The target is a cell wall hydrolase SleB domain-containing protein from Alphaproteobacteria.

Target sequence: MGRASDLFDGTPTLAEMAEIANEVSQLVGDDESEESRVAFAWMLLNRRAAREQFDGGKRPANFADADFLLSLAALCRAWAGAVPDPTRGATQFHPHTELPGWARQSSPRALIGGNFFYAP

Starting minibinder sequence: MKKKKEEEESEEVMSEKEKDEFIEFFYNMYKAKLKKNGLDSEDLKKFFGKFAGHIKSNPYLTWRELFLILAEFLEEFLELVKKKLEERKQ

A model of the two together, with the target as the first chain:
């Protein structure tokens, strides 16, 4: 973690995939749609490729939780290229019920699961 | 210094060691949960054995193909766990 800006190129480790999947499951929240899982999986992969970091508190992963397992499956498919990026390169999002200042001068790339997604 | 930029060859195709580590990682990740919840460990061990066999039977398996197999495995695993938990409630 002391090398946050020093992302390695190539395949994520399984531990990294699990961490990203846990984050996907938390971002999807109550939506429970596969569409949202894919969108957040791709957004987090786009952040990783751009060497951005998701900052914030996270709950420990529950590996038997259906939300986590389905999020990990969506992430695997996104990374493998089996599903296209529905967010078209997004690295940021906000719920449709909000309009944060950073979003005012941008057009969203997608509206998925009640969230607007934005490319940098 | 040149990093491991052999991504077209070595990073793309998994070594046998990488396959073994991957299989062991997933088994260990779920081992304690299976035991704690009283799930039928024979069916789940057989299922993990099928997963491991599928991975190890292909000497040219790539990381990309592994993650596709993993995605299918996770969905099948979830359905098996749901089935076993439903049977337990009876």
């Amino acid at each position: 973690m002391g090398r946050a800006s020093d992302l390695f190129d190539g395949t994520p480790t399984l531990a990294e995939m699990a961490e990203i999947a846990n984050e996907v499951s938390q971002l999807v929240g109550d939506d429970e749609s596969e569409e949202s899982r894919v969108a957040f999986a791709w957004m987090l992969l786009n952040r990783r490729a751009a060497r951005e970091q998701f900052d914030g508190g996270k709950r420990p992963a529950n590996f038997a939780d259906a939300d986590f397992l389905l999020s990990l499956a969506a992430l695997c498919r996104a990374w493998a290229g089996a599903v296209p990026d529905p967010t078209r390169g997004a690295t940021q999002f906000h719920p449709h019920t909000e309009l944060p200042g950073w979003a005012r001068q941008s057009s969203p790339r997608a509206l998925i699961g009640g969230n607007f997604f934005y490319a940098p | 210094m040149k990093k491991k930029k052999e991504e077209e060859e070595s990073e793309e195709v998994m070594s046998e060691k990488e396959k073994d580590e991957f299989i062991e990682f997933f088994y260990n990740m779920y081992k304690a949960k299976l035991k704690k919840n009283g799930l039928d460990s024979e069916d789940l061990k057989k299922f993990f054995g099928k997963f491991a066999g599928h991975i190890k039977s292909n000497p040219y398996l790539t990381w990309r193909e592994l993650f596709l197999i993993l995605a299918e495995f996770l969905e099948e695993f979830l359905e098996l766990v749901k089935k076993k938990l439903e049977e337990r409630k009876q």

Every structure and effect reported here is computed, and none is measured.

If Phe26→Lys and Leu68→Phe are introduced into the binder, binding is predicted to weaken greatly. In the parent sequence, Phe26 rests against target Leu14 and Leu68 against target Ala80. The variant cannot be placed reliably on the target. A charge beside Leu14 or extra bulk beside Ala80 could each be responsible.

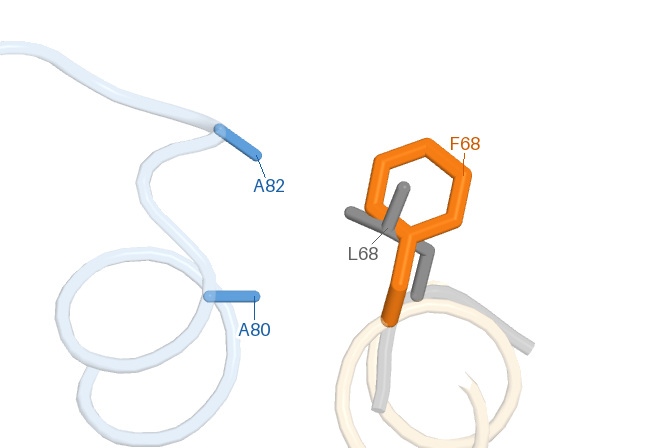
Leu68→Phe is shown near target Ala80 and Ala82, with the old side chain gray, the new one orange and target residues blue. Throughout, dashed lines are the polar contacts of just the one model drawn; some don't hold up in repeat predictions, and the text doesn't count them.

Phe26→Glu and Phe77→Arg, when placed in the parent sequence, shift predicted binding very unfavorably. The two binder phenylalanines cover target Leu14 and Leu69, respectively, and no dependable binding mode emerges after their replacement. Charged groups are costly to bury against leucine, which plausibly explains the loss, although neither substitution is isolated.

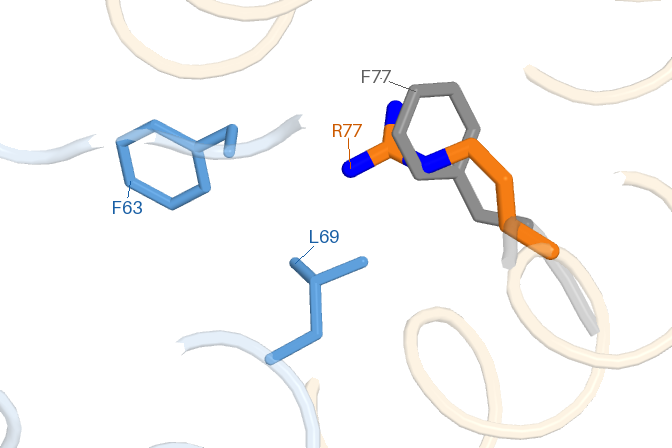
Phe77→Arg is shown with target Phe63 and Leu69.

If we introduce Glu11→Lys, we see essentially steady predicted binding. Position 11 lies in the binder's first helix, and neither side chain makes a lasting contact with the target, so the charge reversal probably has little to act on. The parent sequence is kept.

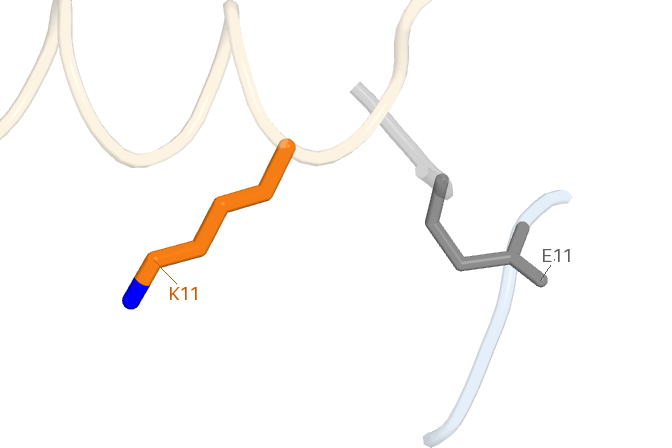
Glu11→Lys is shown with the old binder overlaid on the new pose and no target residue close enough to draw.

With Glu72→Tyr, the binder is predicted to hold the target far less firmly. Glu72, in the fourth helix, only grazes target Arg77, and the tyrosine finds no stable partner. Elsewhere, binder Phe26 loses target Leu14, and binder Arg64 comes near the like-charged target Arg3. The cost may therefore arise indirectly, along with the loss of a negative charge near Arg77.

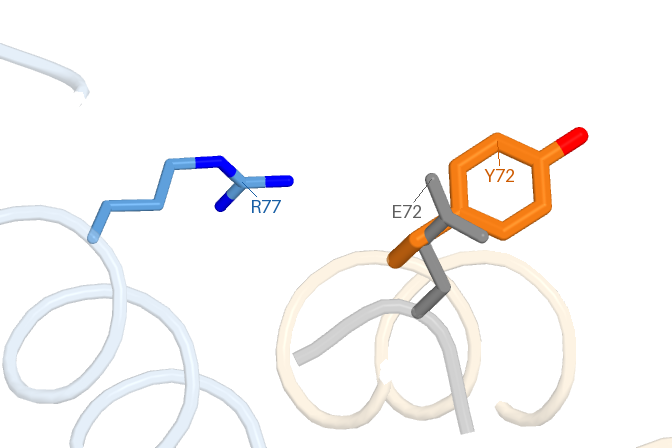
Glu72→Tyr is shown with target Arg77.

For Ala71→Lys with Leu78→Glu, the prediction is much worse binding. Binder Ala71 fits against target Ala73 and Arg77, while binder Leu78 lies across target Ala66, Leu69 and Leu70. The variant's placement is uncertain. Lysine would bring bulk and positive charge next to Arg77, and glutamate would put an acid on a nonpolar patch, so either could be at fault.

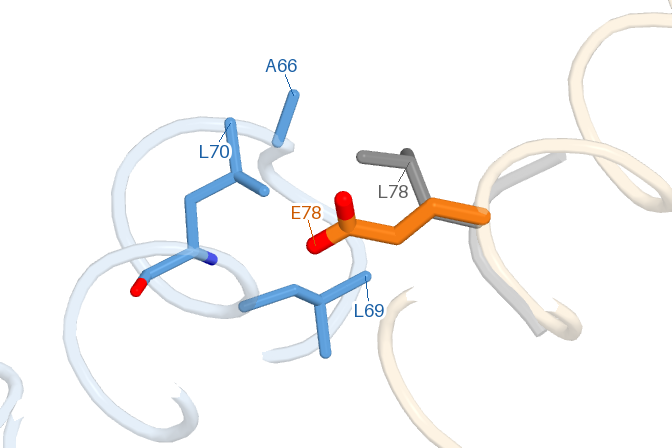
Leu78→Glu is shown with target Ala66, Leu69 and Leu70, with the variant overlaid on the earlier design's pose.

Predicted affinity after Met29→Lys and Lys33→Tyr stands above that of the parent sequence. Both positions lie in the binder's second helix. Lys29 keeps the methionine's contact with target Phe63, presumably through its hydrocarbon stem. Lys33 only brushes target Asn62 and Ala64, whereas Tyr33 settles against Ala64. Better coverage of this target loop may explain the gain, but the credit belongs to the pair. This variant becomes the parent sequence.

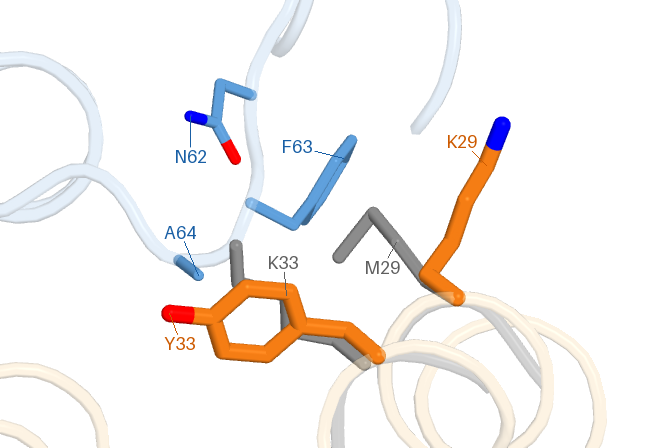
Met29→Lys and Lys33→Tyr are shown with target Asn62, Phe63 and Ala64.

If Lys5→Ala is introduced into the binder, binding is predicted to improve. Neither residue at this first-helix position engages the target consistently, although binder Tyr30 picks up a contact with target Leu69. Alanine favors helix formation and might act through the binder's own fold, but the contacts do not establish a cause. The substitution is carried forward into the parent sequence.

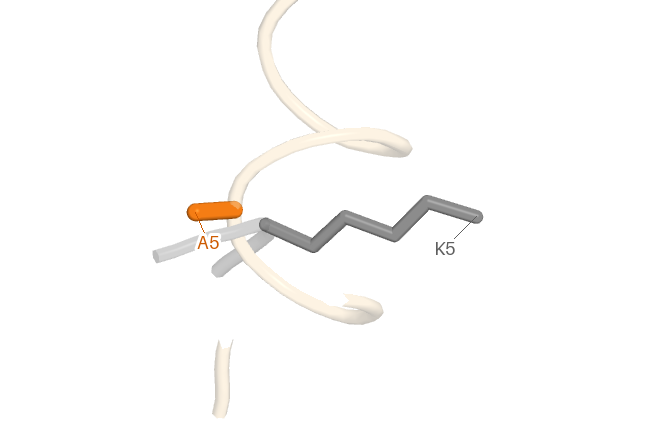
Lys5→Ala is shown with the old binder overlaid on the new pose and no target residue within drawing range.

Glu9→Tyr and Lys36→Glu, when placed in the parent sequence, shift predicted binding unfavorably. These positions, in the binder's first and second helices, have no persistent target contact before or after the change. The contacts leave the decline unexplained.

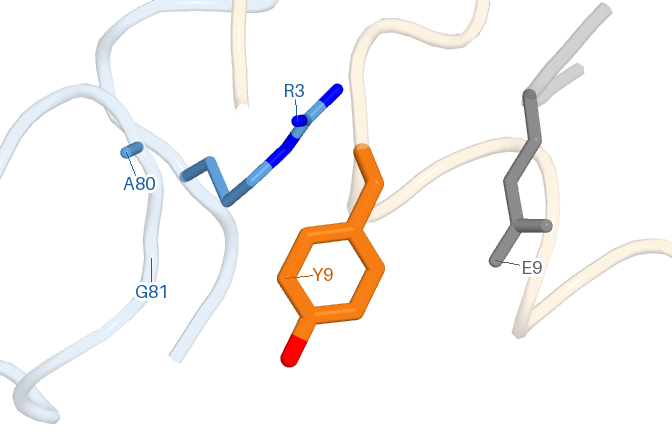
Glu9→Tyr is shown near target Arg3, Ala80 and Gly81, with the old binder overlaid on the new pose.

If we introduce Phe67→Ser, we see much looser predicted binding. From the binder's fourth helix, Phe67 reaches a hydrophobic site formed by target Met17, Cys76 and Trp79. Serine still touches Cys76 and Trp79 but loses Met17, and the hydrogen bond from binder Tyr30 to the backbone of target Phe63 also disappears. A small polar side chain probably leaves this site underfilled.

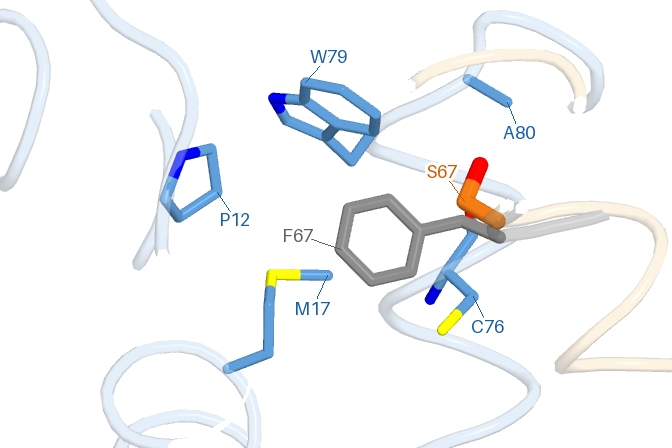
Phe67→Ser is shown with target Pro12, Met17, Cys76, Trp79 and Ala80.

With Glu18→Ala and Leu78→Glu, the binder is predicted to hold the target far less firmly. Binder position 18 has no lasting target contact in either form. Glu78 still lies against target Ala66, Leu69 and Leu70, but those side chains offer nothing to offset a carboxylate's loss of water. Both variants containing Glu78 fare very poorly, which points to this mismatch, although each carries a second substitution.

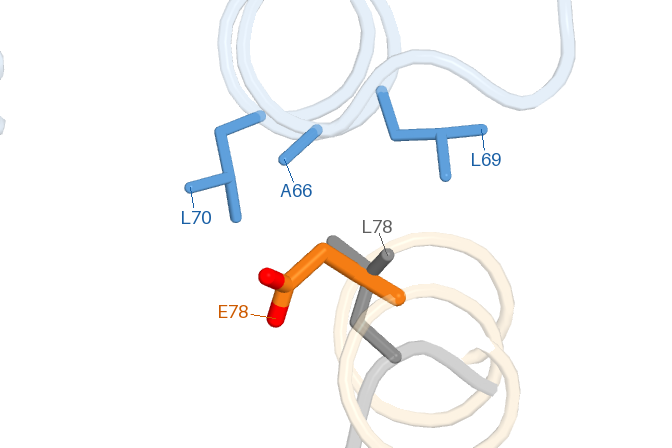
Leu78→Glu is shown with target Ala66, Leu69 and Leu70.

For Lys29→Ala with Glu75→Ile, the prediction is worse binding. Ala29 still touches target Phe63, but the neighboring binder Tyr30 loses both its packing and its backbone hydrogen bond with that residue. Ile75 exchanges the glutamate's salt bridge to target Arg77 for a contact with target Ala73, and removes a like-charge approach to target Glu34. The lost interactions appear to outweigh these benefits.

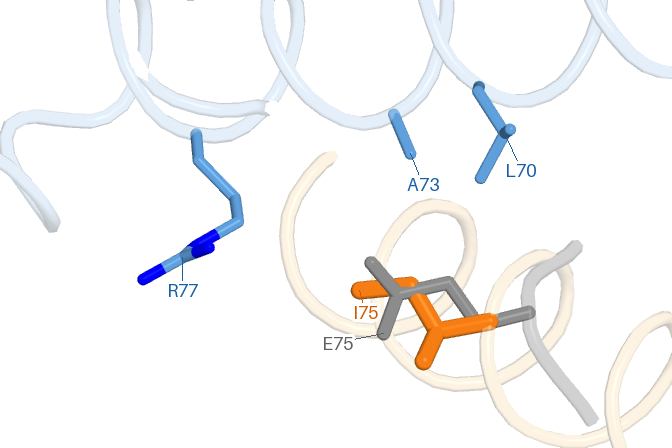
Glu75→Ile is shown with target Leu70, Ala73 and Arg77.

Predicted affinity after Glu9→Tyr and Phe67→Ser stands far below that of the parent sequence. The model gives no trustworthy arrangement of the complex. Binder Glu9 has no regular target contact to lose, whereas Phe67 occupies the site at target Met17, Cys76 and Trp79. Because Phe67→Ser alone causes a large drop, it is probably the main contributor.

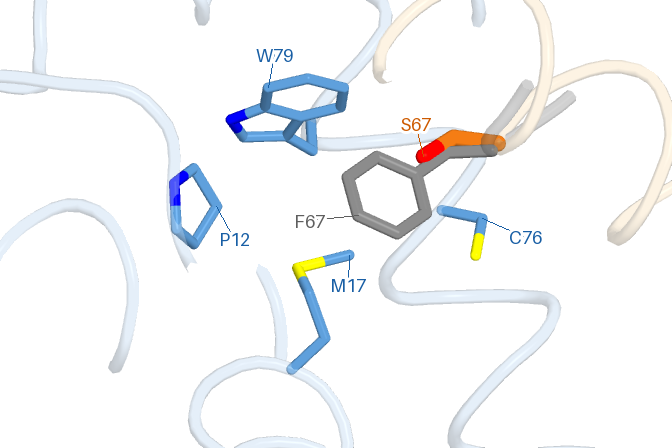
Phe67→Ser is shown with target Pro12, Met17, Cys76 and Trp79.

If Phe26→Leu and Leu70→Lys are introduced into the binder, binding is predicted to weaken greatly. In the parent sequence, Phe26 spans target Leu14 and Phe63, and binder Leu70 covers target Cys76. The variant does not dock convincingly. Leucine keeps position 26 nonpolar but offers less surface, while lysine brings charge to a hydrophobic contact, and their effects cannot be separated.

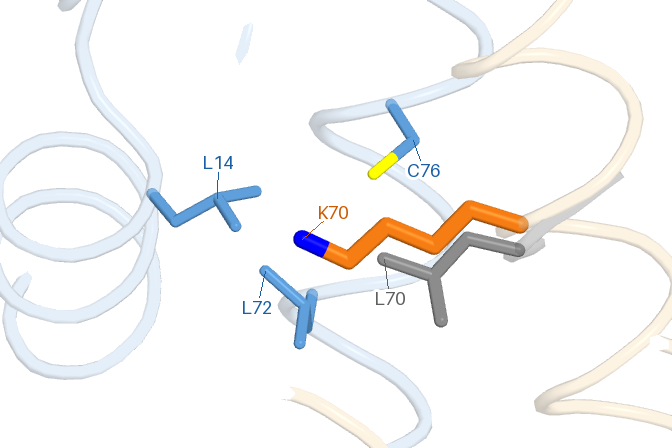
Leu70→Lys is shown with target Leu14, Leu72 and Cys76.

Glu9→Tyr, when placed alone in the parent sequence, shifts predicted binding unfavorably. Like the glutamate, the tyrosine forms no stable target contact, yet the binder moves on the target and its Phe25 loses target Phe63. The contacts do not reveal why it moves. This substitution could be enough to account for the earlier decline seen together with Lys36→Glu.

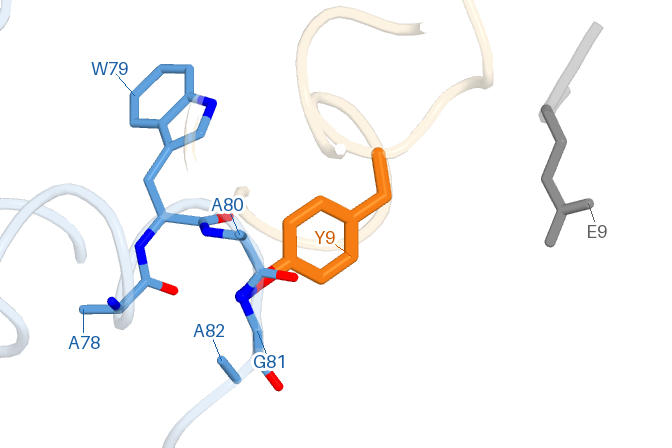
Glu9→Tyr is shown near target Ala78, Trp79, Ala80, Gly81 and Ala82, with the old binder overlaid on the new pose.

If we introduce Glu21→Gln and Phe67→Ile, we see much looser predicted binding. The variant's position on the target is unresolved. Binder Glu21 has no sustained target contact, so suspicion falls on position 67, although it is not isolated here. Isoleucine is hydrophobic but shorter than phenylalanine and branched near the backbone, and it may fit poorly among target Met17, Cys76 and Trp79.

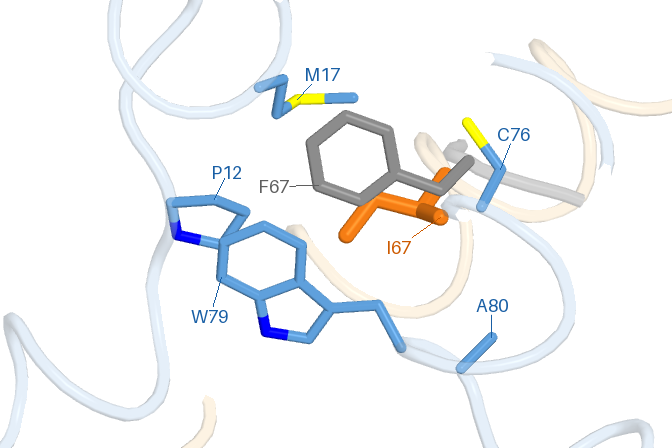
Phe67→Ile is shown with target Pro12, Met17, Cys76, Trp79 and Ala80.

With Ser10→Leu, the binder is predicted to hold the target less firmly. Ser10, in the first helix, has no steady partner on the target, whereas leucine reaches target Trp79. The binder also shifts, and its Phe25 and Phe26 both lose target Phe63. The added hydrophobic contact seems to come at the expense of more useful aromatic packing.

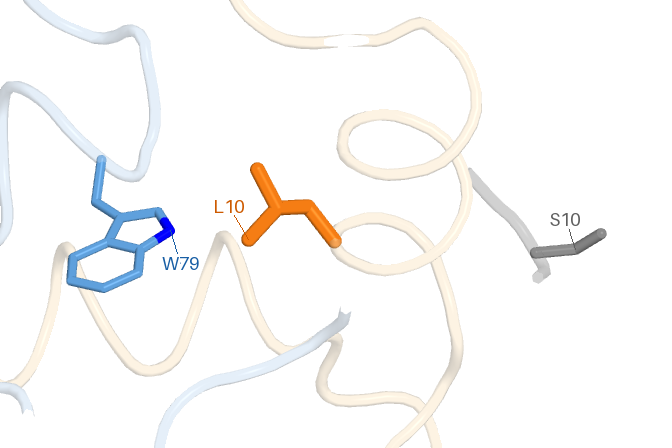
Ser10→Leu is shown with target Trp79, with the old binder overlaid on the new pose.

For Leu68→Ile with Glu75→Ile, the prediction is worse binding. Binder Leu68 touches target Arg77 and Ala80, and isoleucine retains only Ala80. Ile75 again meets target Ala73 in place of the salt bridge to Arg77, and binder Tyr30 again loses its hydrogen bond to the target Phe63 backbone. Both substitutions withdraw from Arg77, suggesting that this residue is worth engaging.

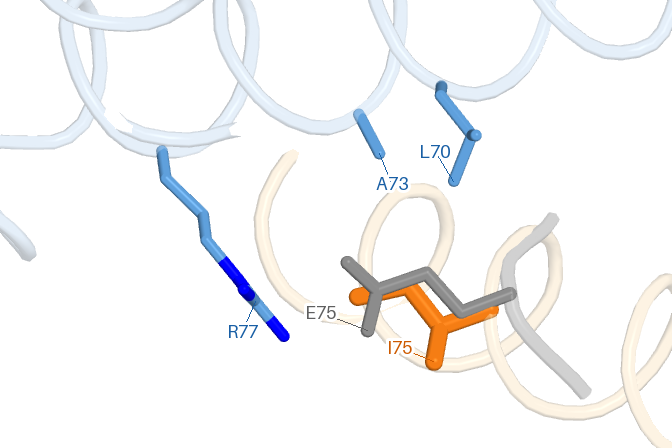
Glu75→Ile is shown with target Leu70, Ala73 and Arg77.

Predicted affinity after Arg64→Lys and Phe67→Met stands below that of the parent sequence. Binder Lys64 keeps the contact with target Ala80 but approaches the like-charged target Arg3. Met67 preserves contact with target Met17, Cys76 and Trp79, although the binder shifts and its Glu75 no longer lies close to target Glu34. The loss is milder than in the variants with serine or isoleucine at position 67, perhaps because methionine's long, flexible chain fills the site better. Either substitution could cause the remaining deficit.

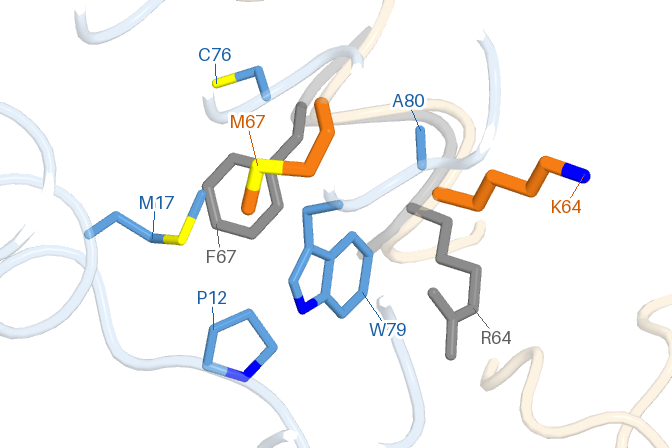
Phe67→Met and Arg64→Lys are shown with target Pro12, Met17, Cys76, Trp79 and Ala80.

The best design overall carries Lys5→Ala, Met29→Lys and Lys33→Tyr. It is predicted to bind far better than the starting design, and its interface is modelled with confidence.

Final sequence: MKKKAEEEESEEVMSEKEKDEFIEFFYNKYKAYLKKNGLDSEDLKKFFGKFAGHIKSNPYLTWRELFLILAEFLEEFLELVKKKLEERKQ

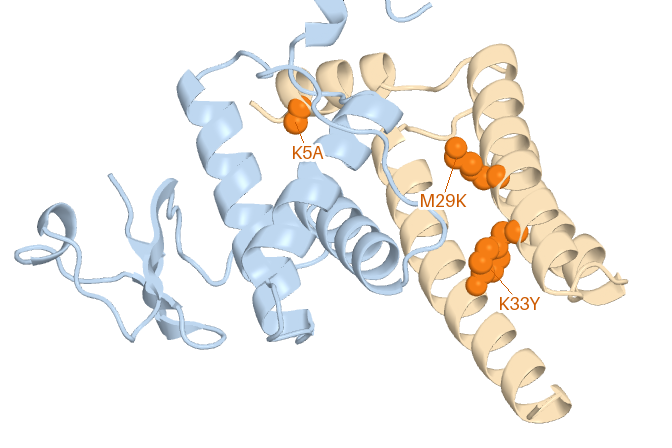
The final complex is shown with the target pale blue, the binder pale orange and the side chains that differ from the start as orange spheres.

The predictions favor a mainly hydrophobic interface carried by the binder's second and fourth helices. On the second helix, aromatic Phe22, Phe25 and Phe26 cover target Leu14, and the latter two also meet target Phe63. Binder Tyr30 touches target Phe63 and Leu69 and hydrogen-bonds to the Phe63 backbone. Lys29 and Tyr33 are favored as a pair along the target loop at Phe63 and Ala64.

On the fourth helix, the clearest preference is for a large nonpolar side chain at position 67, with phenylalanine the best of those tried against target Met17, Cys76 and Trp79. The favored design also keeps binder Leu68, Leu70, Leu74, Phe77 and Leu78 and the small Ala71 along the target helix from Ala66 to Ala80, though none is tested alone. Acidic residues appear to suit binder positions 72 and 75, near target Arg77, with Glu75 forming the salt bridge.

The predictions disfavor variants that put charge at binder positions 26, 70, 71, 77 or 78, shrink Phe67, or give up the Arg77 salt bridge. In the first helix, alanine is favored at position 5, while tyrosine at 9 and leucine at 10 are best avoided, as each comes with a shifted binder and lost aromatic contact with target Phe63.